User: My target is a general stress protein from Bacillales: MQQVTTEQEIEQAFVQHEKVFVFKNSTTCPISEAAFEELKAFDEANDTGIPVYYLHVQDSRSLSNWVADEWSIKHESPQALLLKEFDVVWSKSHYDIKKDSLLDAARA
The starting nanobody is: EVQLVESGGGLVQPGRSLTLSCAASGFTSSINLMGWYRQAPGKQRELVAAIYKDLIYYADSVKGRFTISRDNAKNSIYLQMNSLRPEDTALYYCAARLENSPPYYWGQGTQVTVSS

Here is the predicted structure of the unmutated complex.
């Protein structure tokens, strides 16, 4: 999985891949630390070829706001989004972000 | 309101080419995605090619054969379809999404049939 800091990095991912995961991480939140470990476990088990990107909300506030505005998605952190064909088709936040829920979304 | 009008479909032999056109009217300054979808009988609709802002996407099944382009002055997009195959037979739809707006606008579709 790869950290992103710019809108262009996310936009380029959309035009290169049918599906993309985007994860909003809070660097000051234990719930987000737990969710980030679930994301790492998912990424290690991920055999779908779907790329996984993450941003740190505290370091990339404007990028985090842009993600919420571009797809009209309520901001949450931690938050995991699956984007397909330029739309958000799945989202989970907080304790709902689990390796198994990420795998289920990837395989759906 | 945005309205989308497709043209250019037809019956062609395998290996030949067609150009599809889509003209948009209405709130054109707010469009951030325009693209071509297709639906063959008994199959799900699939995205073929799109222009998102200034970035271009192609589905793997058409990459290298199809080219999407845009004329901003006419608020139009085009799909150049080369080396057509029978599996490209489908109803082709133009679609657009407005900035910060989830609903897509759809044209009525133009039929492309690739057959001997």
């Amino acid at each position: 999985m790869q950290q992103v800091t710019t809108e262009q990095e996310i936009e380029q991912a959309f035009v290169q891949h049918e599906k993309v995961f985007v994860f909003k991480n809070s660097t000051t939140c234990p719930i987000s630390e737990a969710a980030f470990e679930e994301l790492k476990a998912f990424d290690e088990a991920n055999d779908t070829g779907i790329p996984v990107y993450y941003l740190h909300v505290q370091d990339s506030r404007s990028l985090s706001n842009w993600v919420a505005d571009e797809w009209s998605i309520k901001h949450e952190s931690p938050q995991a989004l699956l984007l397909k064909e330029f739309d958000v088709v799945w989202s989970k936040s907080h304790y709902d972000i689990k390796k198994d829920s990420l795998l289920d979304a990837a395989r759906a | 309101e945005v309205q989308l009008v497709e043209s250019g479909g037809g019956l062609v032999q395998p290996g030949r080419s067609l150009t599809l056109s889509c003209a948009a009217s209405g709130f054109t300054s707010s469009i951030n995605l325009m693209g071509w979808y297709r639906q063959a009988p008994g199959k799900q609709r699939e995205l073929v090619a799109a222009i998102y802002k200034d970035l271009i996407y192609y589905a793997d099944s058409v990459k290298g054969r199809f080219t999407i382009s845009r004329d901003n002055a006419k608020n139009s997009i085009y799909l150049q379809m080369n080396s057509l195959r029978p599996e490209d037979t489908a109803l082709y739809y133009c679609a657009a999404r407005l900035e910060n707006s989830p609903p897509y606008y759809w044209g009525q579709g133009t039929q492309v049939t690739v057959s001997s």
Where does it sit?

Model: It covers the target's hydrophobic Val15 and Phe86 and the acidic Glu11, Glu70, Glu85 and Asp87 around them. Numbering is sequential along each chain, not by an antibody scheme. All structures here are computed, and each effect comes from comparing predicted interfaces rather than measurements.

User: How would binding shift if the binder took on Y104A?

Model: It would probably not shift, so the starting design stays. In CDR3, Tyr104 hydrogen-bonds to target Asp87 and rests against it. Alanine makes no lasting contact, and binder Arg97 loses its salt bridge to Asp87, so these links appear dispensable.

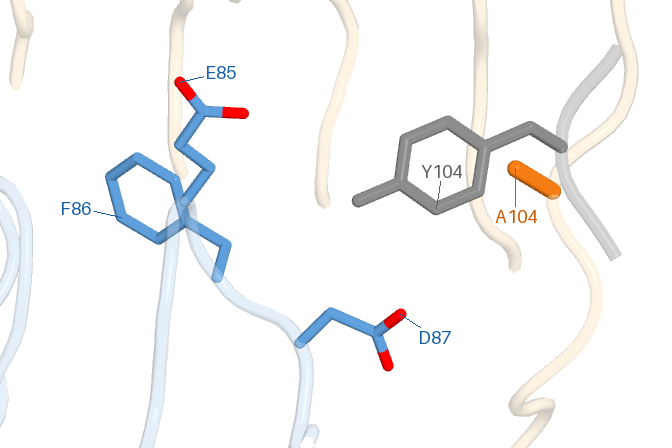
Y104A near target Glu85, Phe86 and Asp87, with the old side chain gray, the new one orange and target residues blue. In every panel, a dashed line is a polar contact in that particular model; the discussion ignores those that don't recur across predictions.

User: Could L33V, Y52I, L55Y and R97G together boost affinity?

Model: No, they likely reduce it sharply. Binder Leu33, Tyr52 and Arg97 originally surround target Phe86, while Leu55 meets target Glu11 and Val15. The variant cannot be placed reliably. Shrinking three side chains around one ring may be responsible, but the trial cannot separate the mutations.

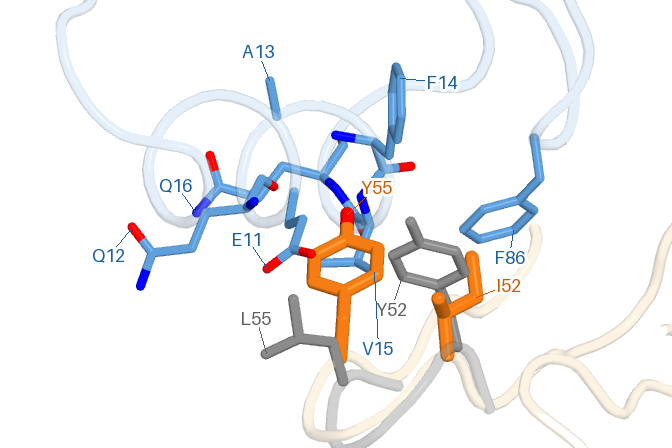
Y52I and L55Y overlaid on the earlier pose, near target Glu11, Val15 and Phe86.

User: I only have budget for variants that improve binding. Does L55S qualify?

Model: It doesn't; predicted binding goes down. Leu55 in CDR2 lies against target Glu11 and Val15, whereas serine reaches only Val15. A small polar group probably covers this helix less well, and a new backbone hydrogen bond from binder Asn100 to target Ser72 does not compensate.

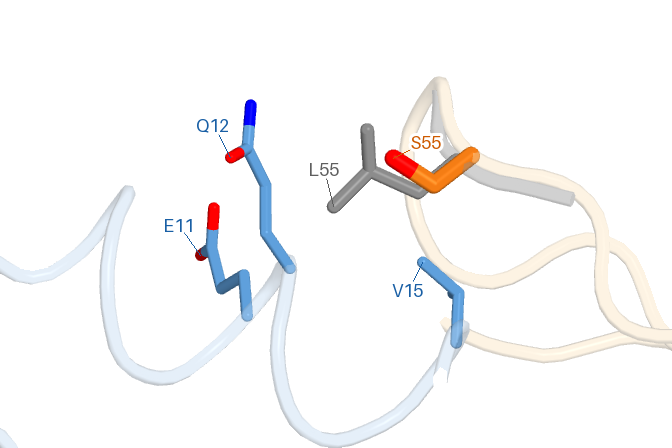
L55S beside target Glu11, Gln12 and Val15.

User: Is R97F an improvement over the best design so far?

Model: No, it is predicted to be a large step backward, with no dependable pose. Arg97 in CDR3 leans on target Phe86, hydrogen-bonds to its backbone and pairs with Asp87. Phenylalanine offers bulk but can supply neither polar interaction.

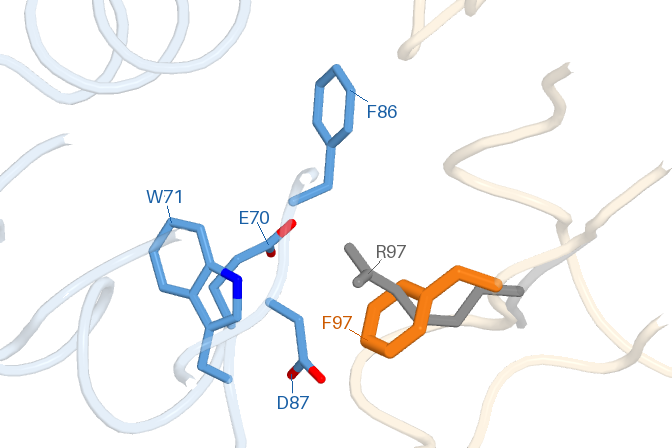
R97F among target Glu70, Trp71, Phe86 and Asp87.

User: Is binding better after R97I, or not?

Model: It is expected to be worse. Isoleucine keeps none of the arginine's contacts. Binder Ala50 and Tyr52 gain packing against target Phe86 and Phe14 respectively, but that apparently cannot replace a long, charged side chain.

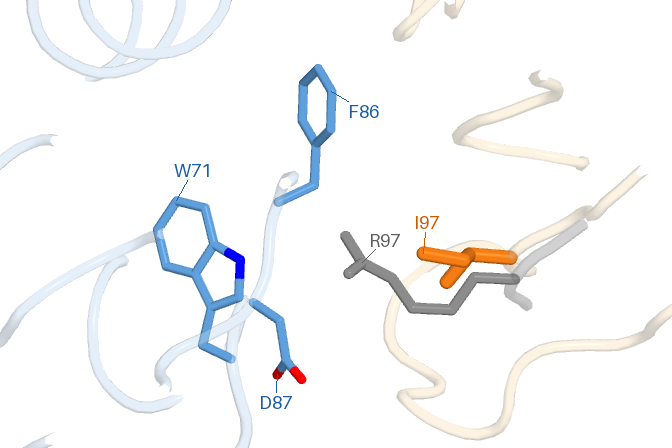
R97I near target Trp71, Phe86 and Asp87.

User: What would I56P do to binding?

Model: It would probably strengthen it, making this the best design so far. Either residue at this CDR2 position only grazes target Val15. Binder Asn100 gains a backbone hydrogen bond to target Ser72, but that also appears with L55S, so contacts explain little. Proline may favor a useful loop shape.

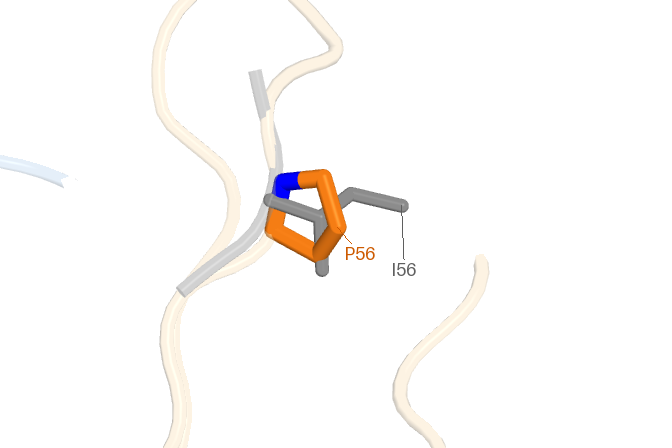
I56P, with no target residue close enough to draw.

User: Could Y52W with N100R raise affinity?

Model: Yes, it likely does, and both carry forward. In CDR2, Trp52 keeps tyrosine's packing against target Glu11, Phe14, Glu70 and Phe86, while its hydrogen bond moves from Glu70 to Glu11. In CDR3, Arg100 trades the bond to target Ser72 for a salt bridge with Asp69. Binder Arg97 also gains one with target Glu70. A broader ring and added positive charge plausibly suit this acid-rimmed patch, though their shares are unknown.

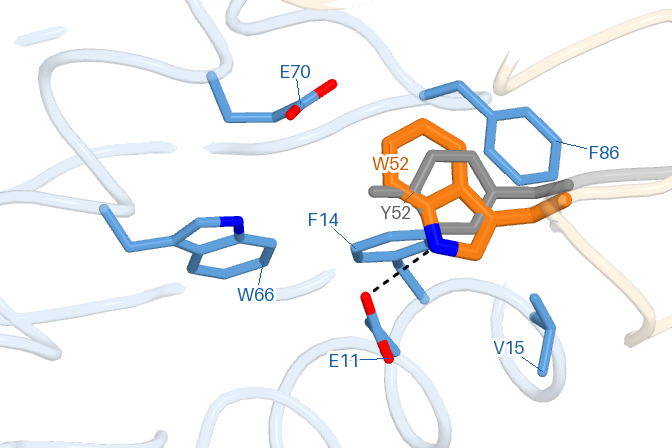
Y52W among target Glu11, Phe14, Glu70 and Phe86.

User: Does the combination K53H, E99Y, Y57Q and R100Y earn a place in my budget?

Model: It doesn't; computed binding drops steeply, and the pose is uncertain. The mutations remove binder Lys53 and Arg100, which pair with target Glu11 and Asp69, and the Tyr57 ring that covers target Val15 and Phe86. Binder Glu99 has little contact to lose.

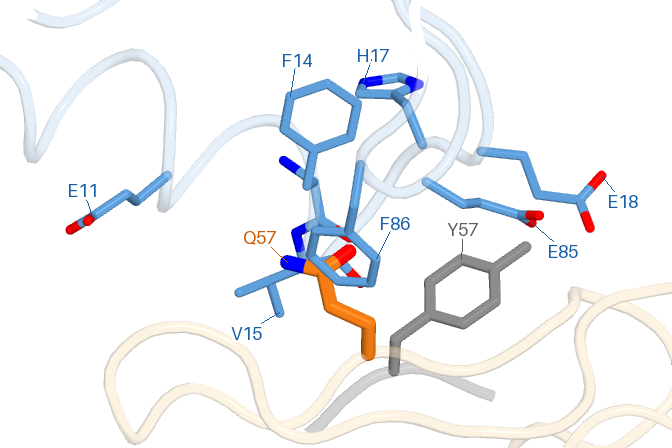
Y57Q near target Val15, Glu18 and Phe86.

User: Do W52Q, L55R, P56I and Y57F improve on the best design so far?

Model: No, the prediction is a major setback, without a trustworthy pose. This CDR2 set undoes the helpful proline and puts polar side chains where binder Trp52 and Leu55 cover target Phe14, Phe86 and Val15. Lost hydrophobic packing is a plausible cause.

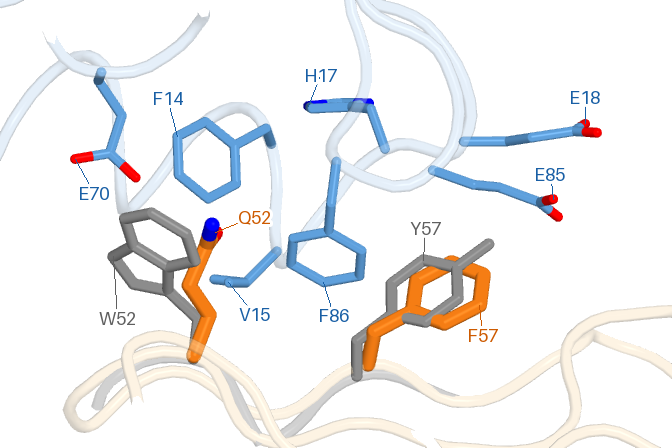
W52Q and Y57F overlaid on the earlier pose, near target Phe14, Val15 and Phe86.

User: After L33W and R97Y, is binding better or not?

Model: It is modelled as much worse, and no clear placement emerges. Leu33 in CDR1 already touches target Phe86, so tryptophan may crowd it. Tyrosine also cannot reproduce binder Arg97's salt bridges to target Glu70 and Asp87.

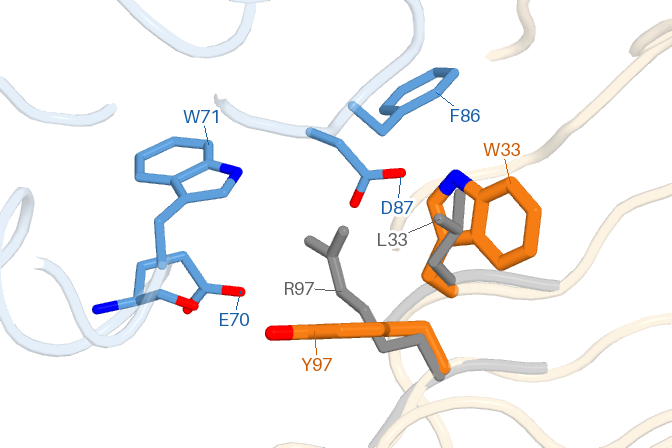
R97Y and L33W overlaid on the earlier pose, near target Glu70, Phe86 and Asp87.

User: How would binding respond to S30R, W52Y, R100N and P102V?

Model: It would probably stay about level, so none is kept. Binder Arg100 and Arg97 give up their salt bridges to target Asp69 and Glu70. However, binder Tyr52 hydrogen-bonds to both Glu11 and Glu70 on the target, and binder Asn32 also bonds to Glu70. The new Val102 brushes target Trp71 and Ser72, while binder position 30 stays out of steady contact. Gains and losses may cancel.

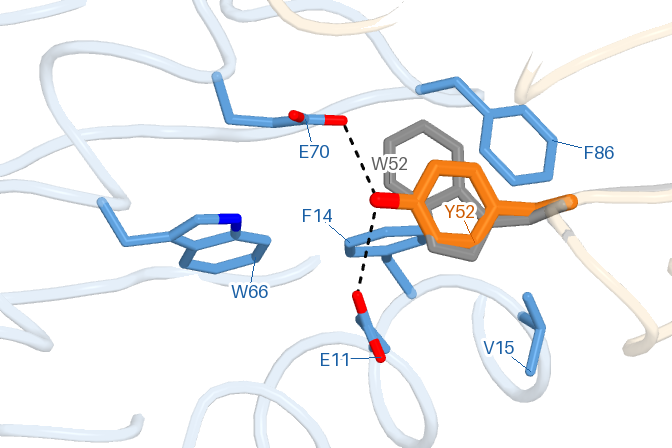
W52Y among target Glu11, Phe14, Glu70 and Phe86.

User: Could D54T boost binding?

Model: No, binding likely stays level, and the mutation is not adopted. Neither side chain at this CDR2 position steadily engages the target. Binder Arg97 picks up packing against target Phe86, without evident benefit.

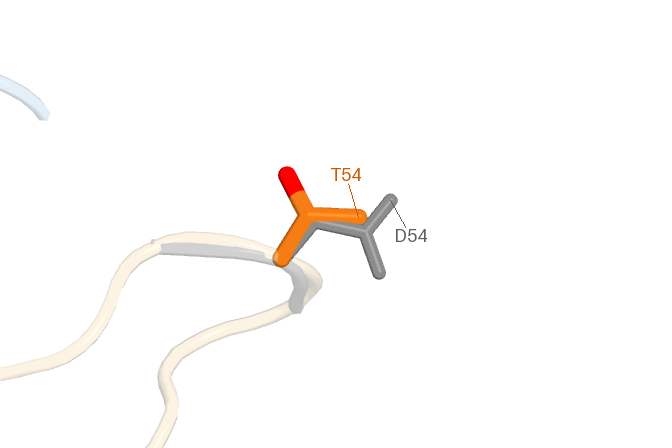
D54T, with no target residue near enough to show.

User: Would N32P, K53Y, P56Q and Y57F qualify for my budget?

Model: They wouldn't; expected binding falls a long way, with no reliable pose to inspect. Binder Lys53 loses the charge that pairs with target Glu11. Adding a proline to CDR1 while removing one from CDR2 could also reshape both loops.

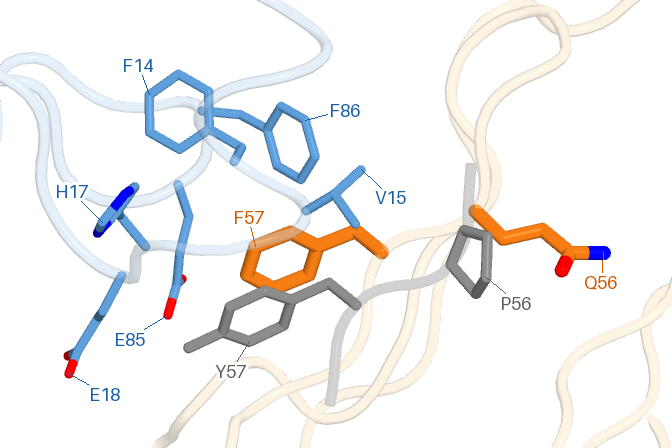
Y57F and P56Q near target Val15, Glu18 and Phe86.

User: Is the variant with D54T, E99I, P102V and Y104R an improvement?

Model: Yes, a predicted improvement, and it becomes the best design so far. Where Tyr104 hydrogen-bonds to target Asp87, Arg104 forms a salt bridge and also bonds to the target's Glu85 backbone. Binder Arg97 releases target Phe86 and Asp87 and adds a bond to the Glu70 backbone. Binder Asn32 and Leu55 gain contacts with target Glu70 and Gln12.

The binder's Ile99 and Val102 only skim the surface, and Thr54 has no steady contact. Removing two acids and adding an arginine probably suits this negative site, but no single mutation can take the credit.

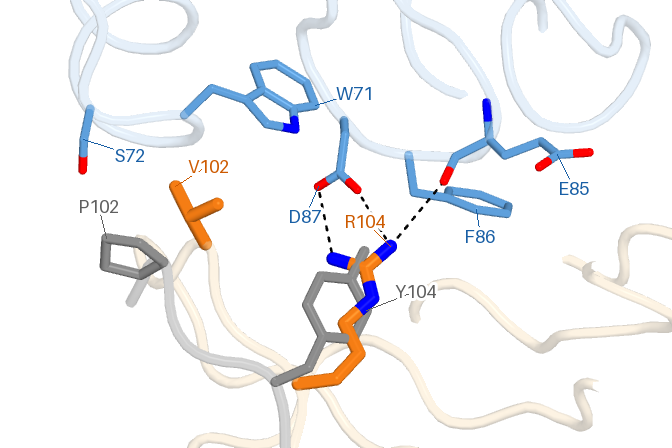
Y104R and P102V near target Trp71, Glu85 and Asp87.

User: Is binding better with W52Y alone?

Model: No, it is predicted to be worse, so Trp52 stays. Tyrosine touches the same four target residues and even adds a hydrogen bond to Glu70. However, binder Arg97 swings from target Glu70 back to Phe86 and Asp87, and binder Leu55 leaves target Gln12. The larger ring may support a better overall fit in this design.

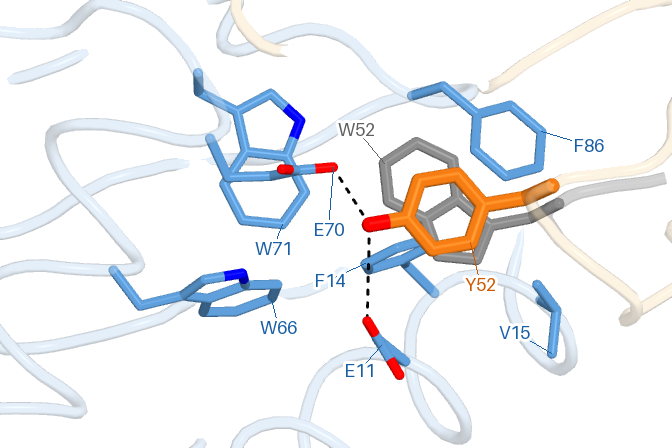
W52Y beside target Glu11, Phe14, Glu70 and Phe86.

User: How would binding change with W52P, Y57D, R97Y and R100Y?

Model: It would likely weaken greatly, leaving no convincing pose. Two binder rings that cover target Phe86 disappear, along with the arginines holding target Asp69 and Glu70. Aspartate would also bring negative charge near target Glu18.

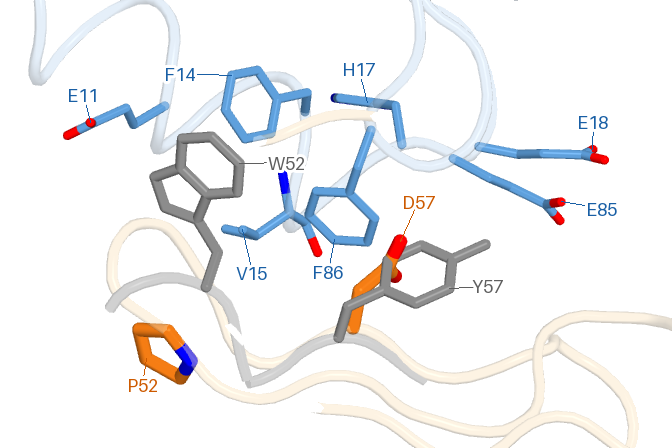
W52P and Y57D overlaid on the earlier pose, near target Phe14, Glu18 and Phe86.

User: Could Y57R and V102F increase affinity?

Model: No, they likely cut it substantially. Arg57 retains tyrosine's contacts with target Val15, Glu18 and Phe86 and adds a bond to the His17 backbone. Yet Phe102 loses valine's light touch on target Trp71 and Asp87, and the binder's framework Leu47 comes away from target Glu85 and Phe86. That lost packing may matter, although it is unclear which mutation causes it.

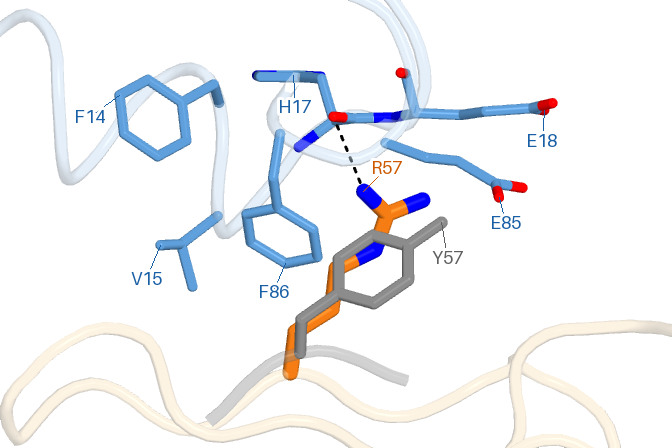
Y57R near target Val15, His17, Glu18 and Phe86.

User: Is W52Y with R100G worth my budget?

Model: It isn't; modelled binding goes far down. Tyr52 hydrogen-bonds to target Glu70 instead of Glu11. Gly100 makes a backbone bond to target Ser72 but lacks arginine's contacts with Asp69 and Glu70, and binder Arg97 loses its bond to the Glu70 backbone. The drop exceeds that of W52Y alone, suggesting that Arg100 contributes here.

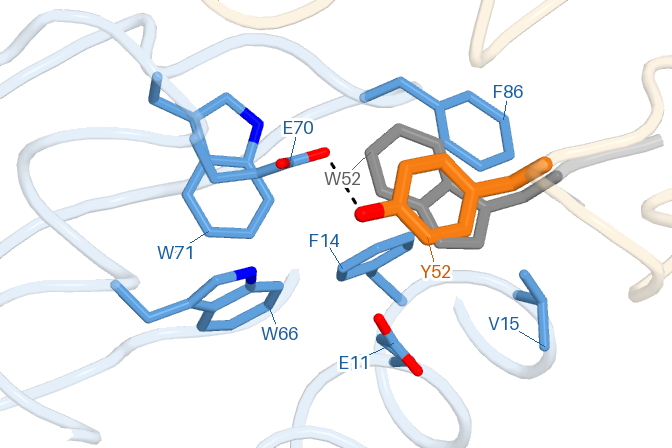
W52Y near target Glu11, Phe14, Glu70 and Phe86.

User: Does R97L improve on the best design so far?

Model: No, it is a large predicted step backward. Leucine loses both the salt bridge and the backbone bond to target Glu70 and finds no lasting replacement. Binder Arg100 gains a salt bridge to target Asp69 but also lets go of Glu70. Hydrophobic bulk again seems a poor substitute for arginine.

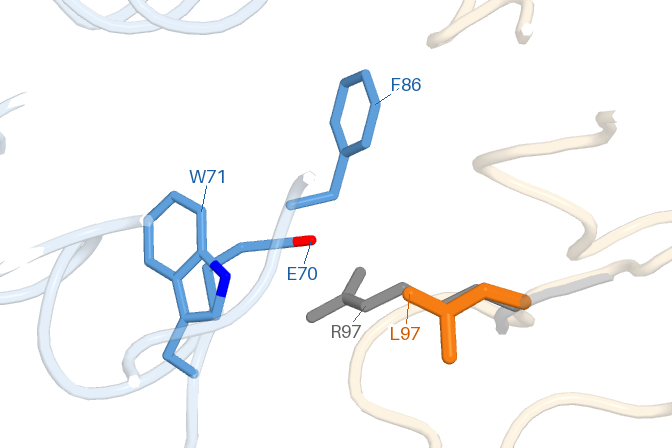
R97L near target Glu70, Trp71 and Phe86.

User: Which design is best overall?

Model: The one carrying Y52W, D54T, I56P, E99I, N100R, P102V and Y104R, which has a confidently modelled interface and is predicted to bind far better than the start. Its sequence is: EVQLVESGGGLVQPGRSLTLSCAASGFTSSINLMGWYRQAPGKQRELVAAIWKTLPYYADSVKGRFTISRDNAKNSIYLQMNSLRPEDTALYYCAARLIRSVPRYWGQGTQVTVSS

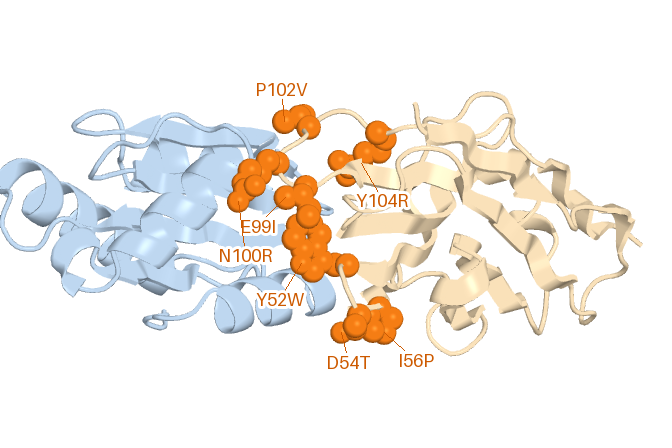
The whole final complex, with the target pale blue, the binder pale orange and side chains that differ from the start as orange spheres.

User: What does this target want from a binder?

Model: The predictions favor hydrophobic cover over target Phe14, Val15 and Phe86. The binder supplies it through a large aromatic at 52, preferably tryptophan, plus Leu55 and Tyr57, supported by Leu33, Leu47 and Ala50. Proline at 56 helps, perhaps through loop shape.

Around that patch, they favor positive side chains facing the target's acids: Lys53 toward Glu11, Arg97 toward Glu70, Arg100 toward Asp69 and Arg104 toward Asp87. The evidence is clearest for Arg97, since the others change only in combinations. They argue against hydrophobic replacements at 97, a small polar residue at 55, and replacing several of the binder's core contact residues at once.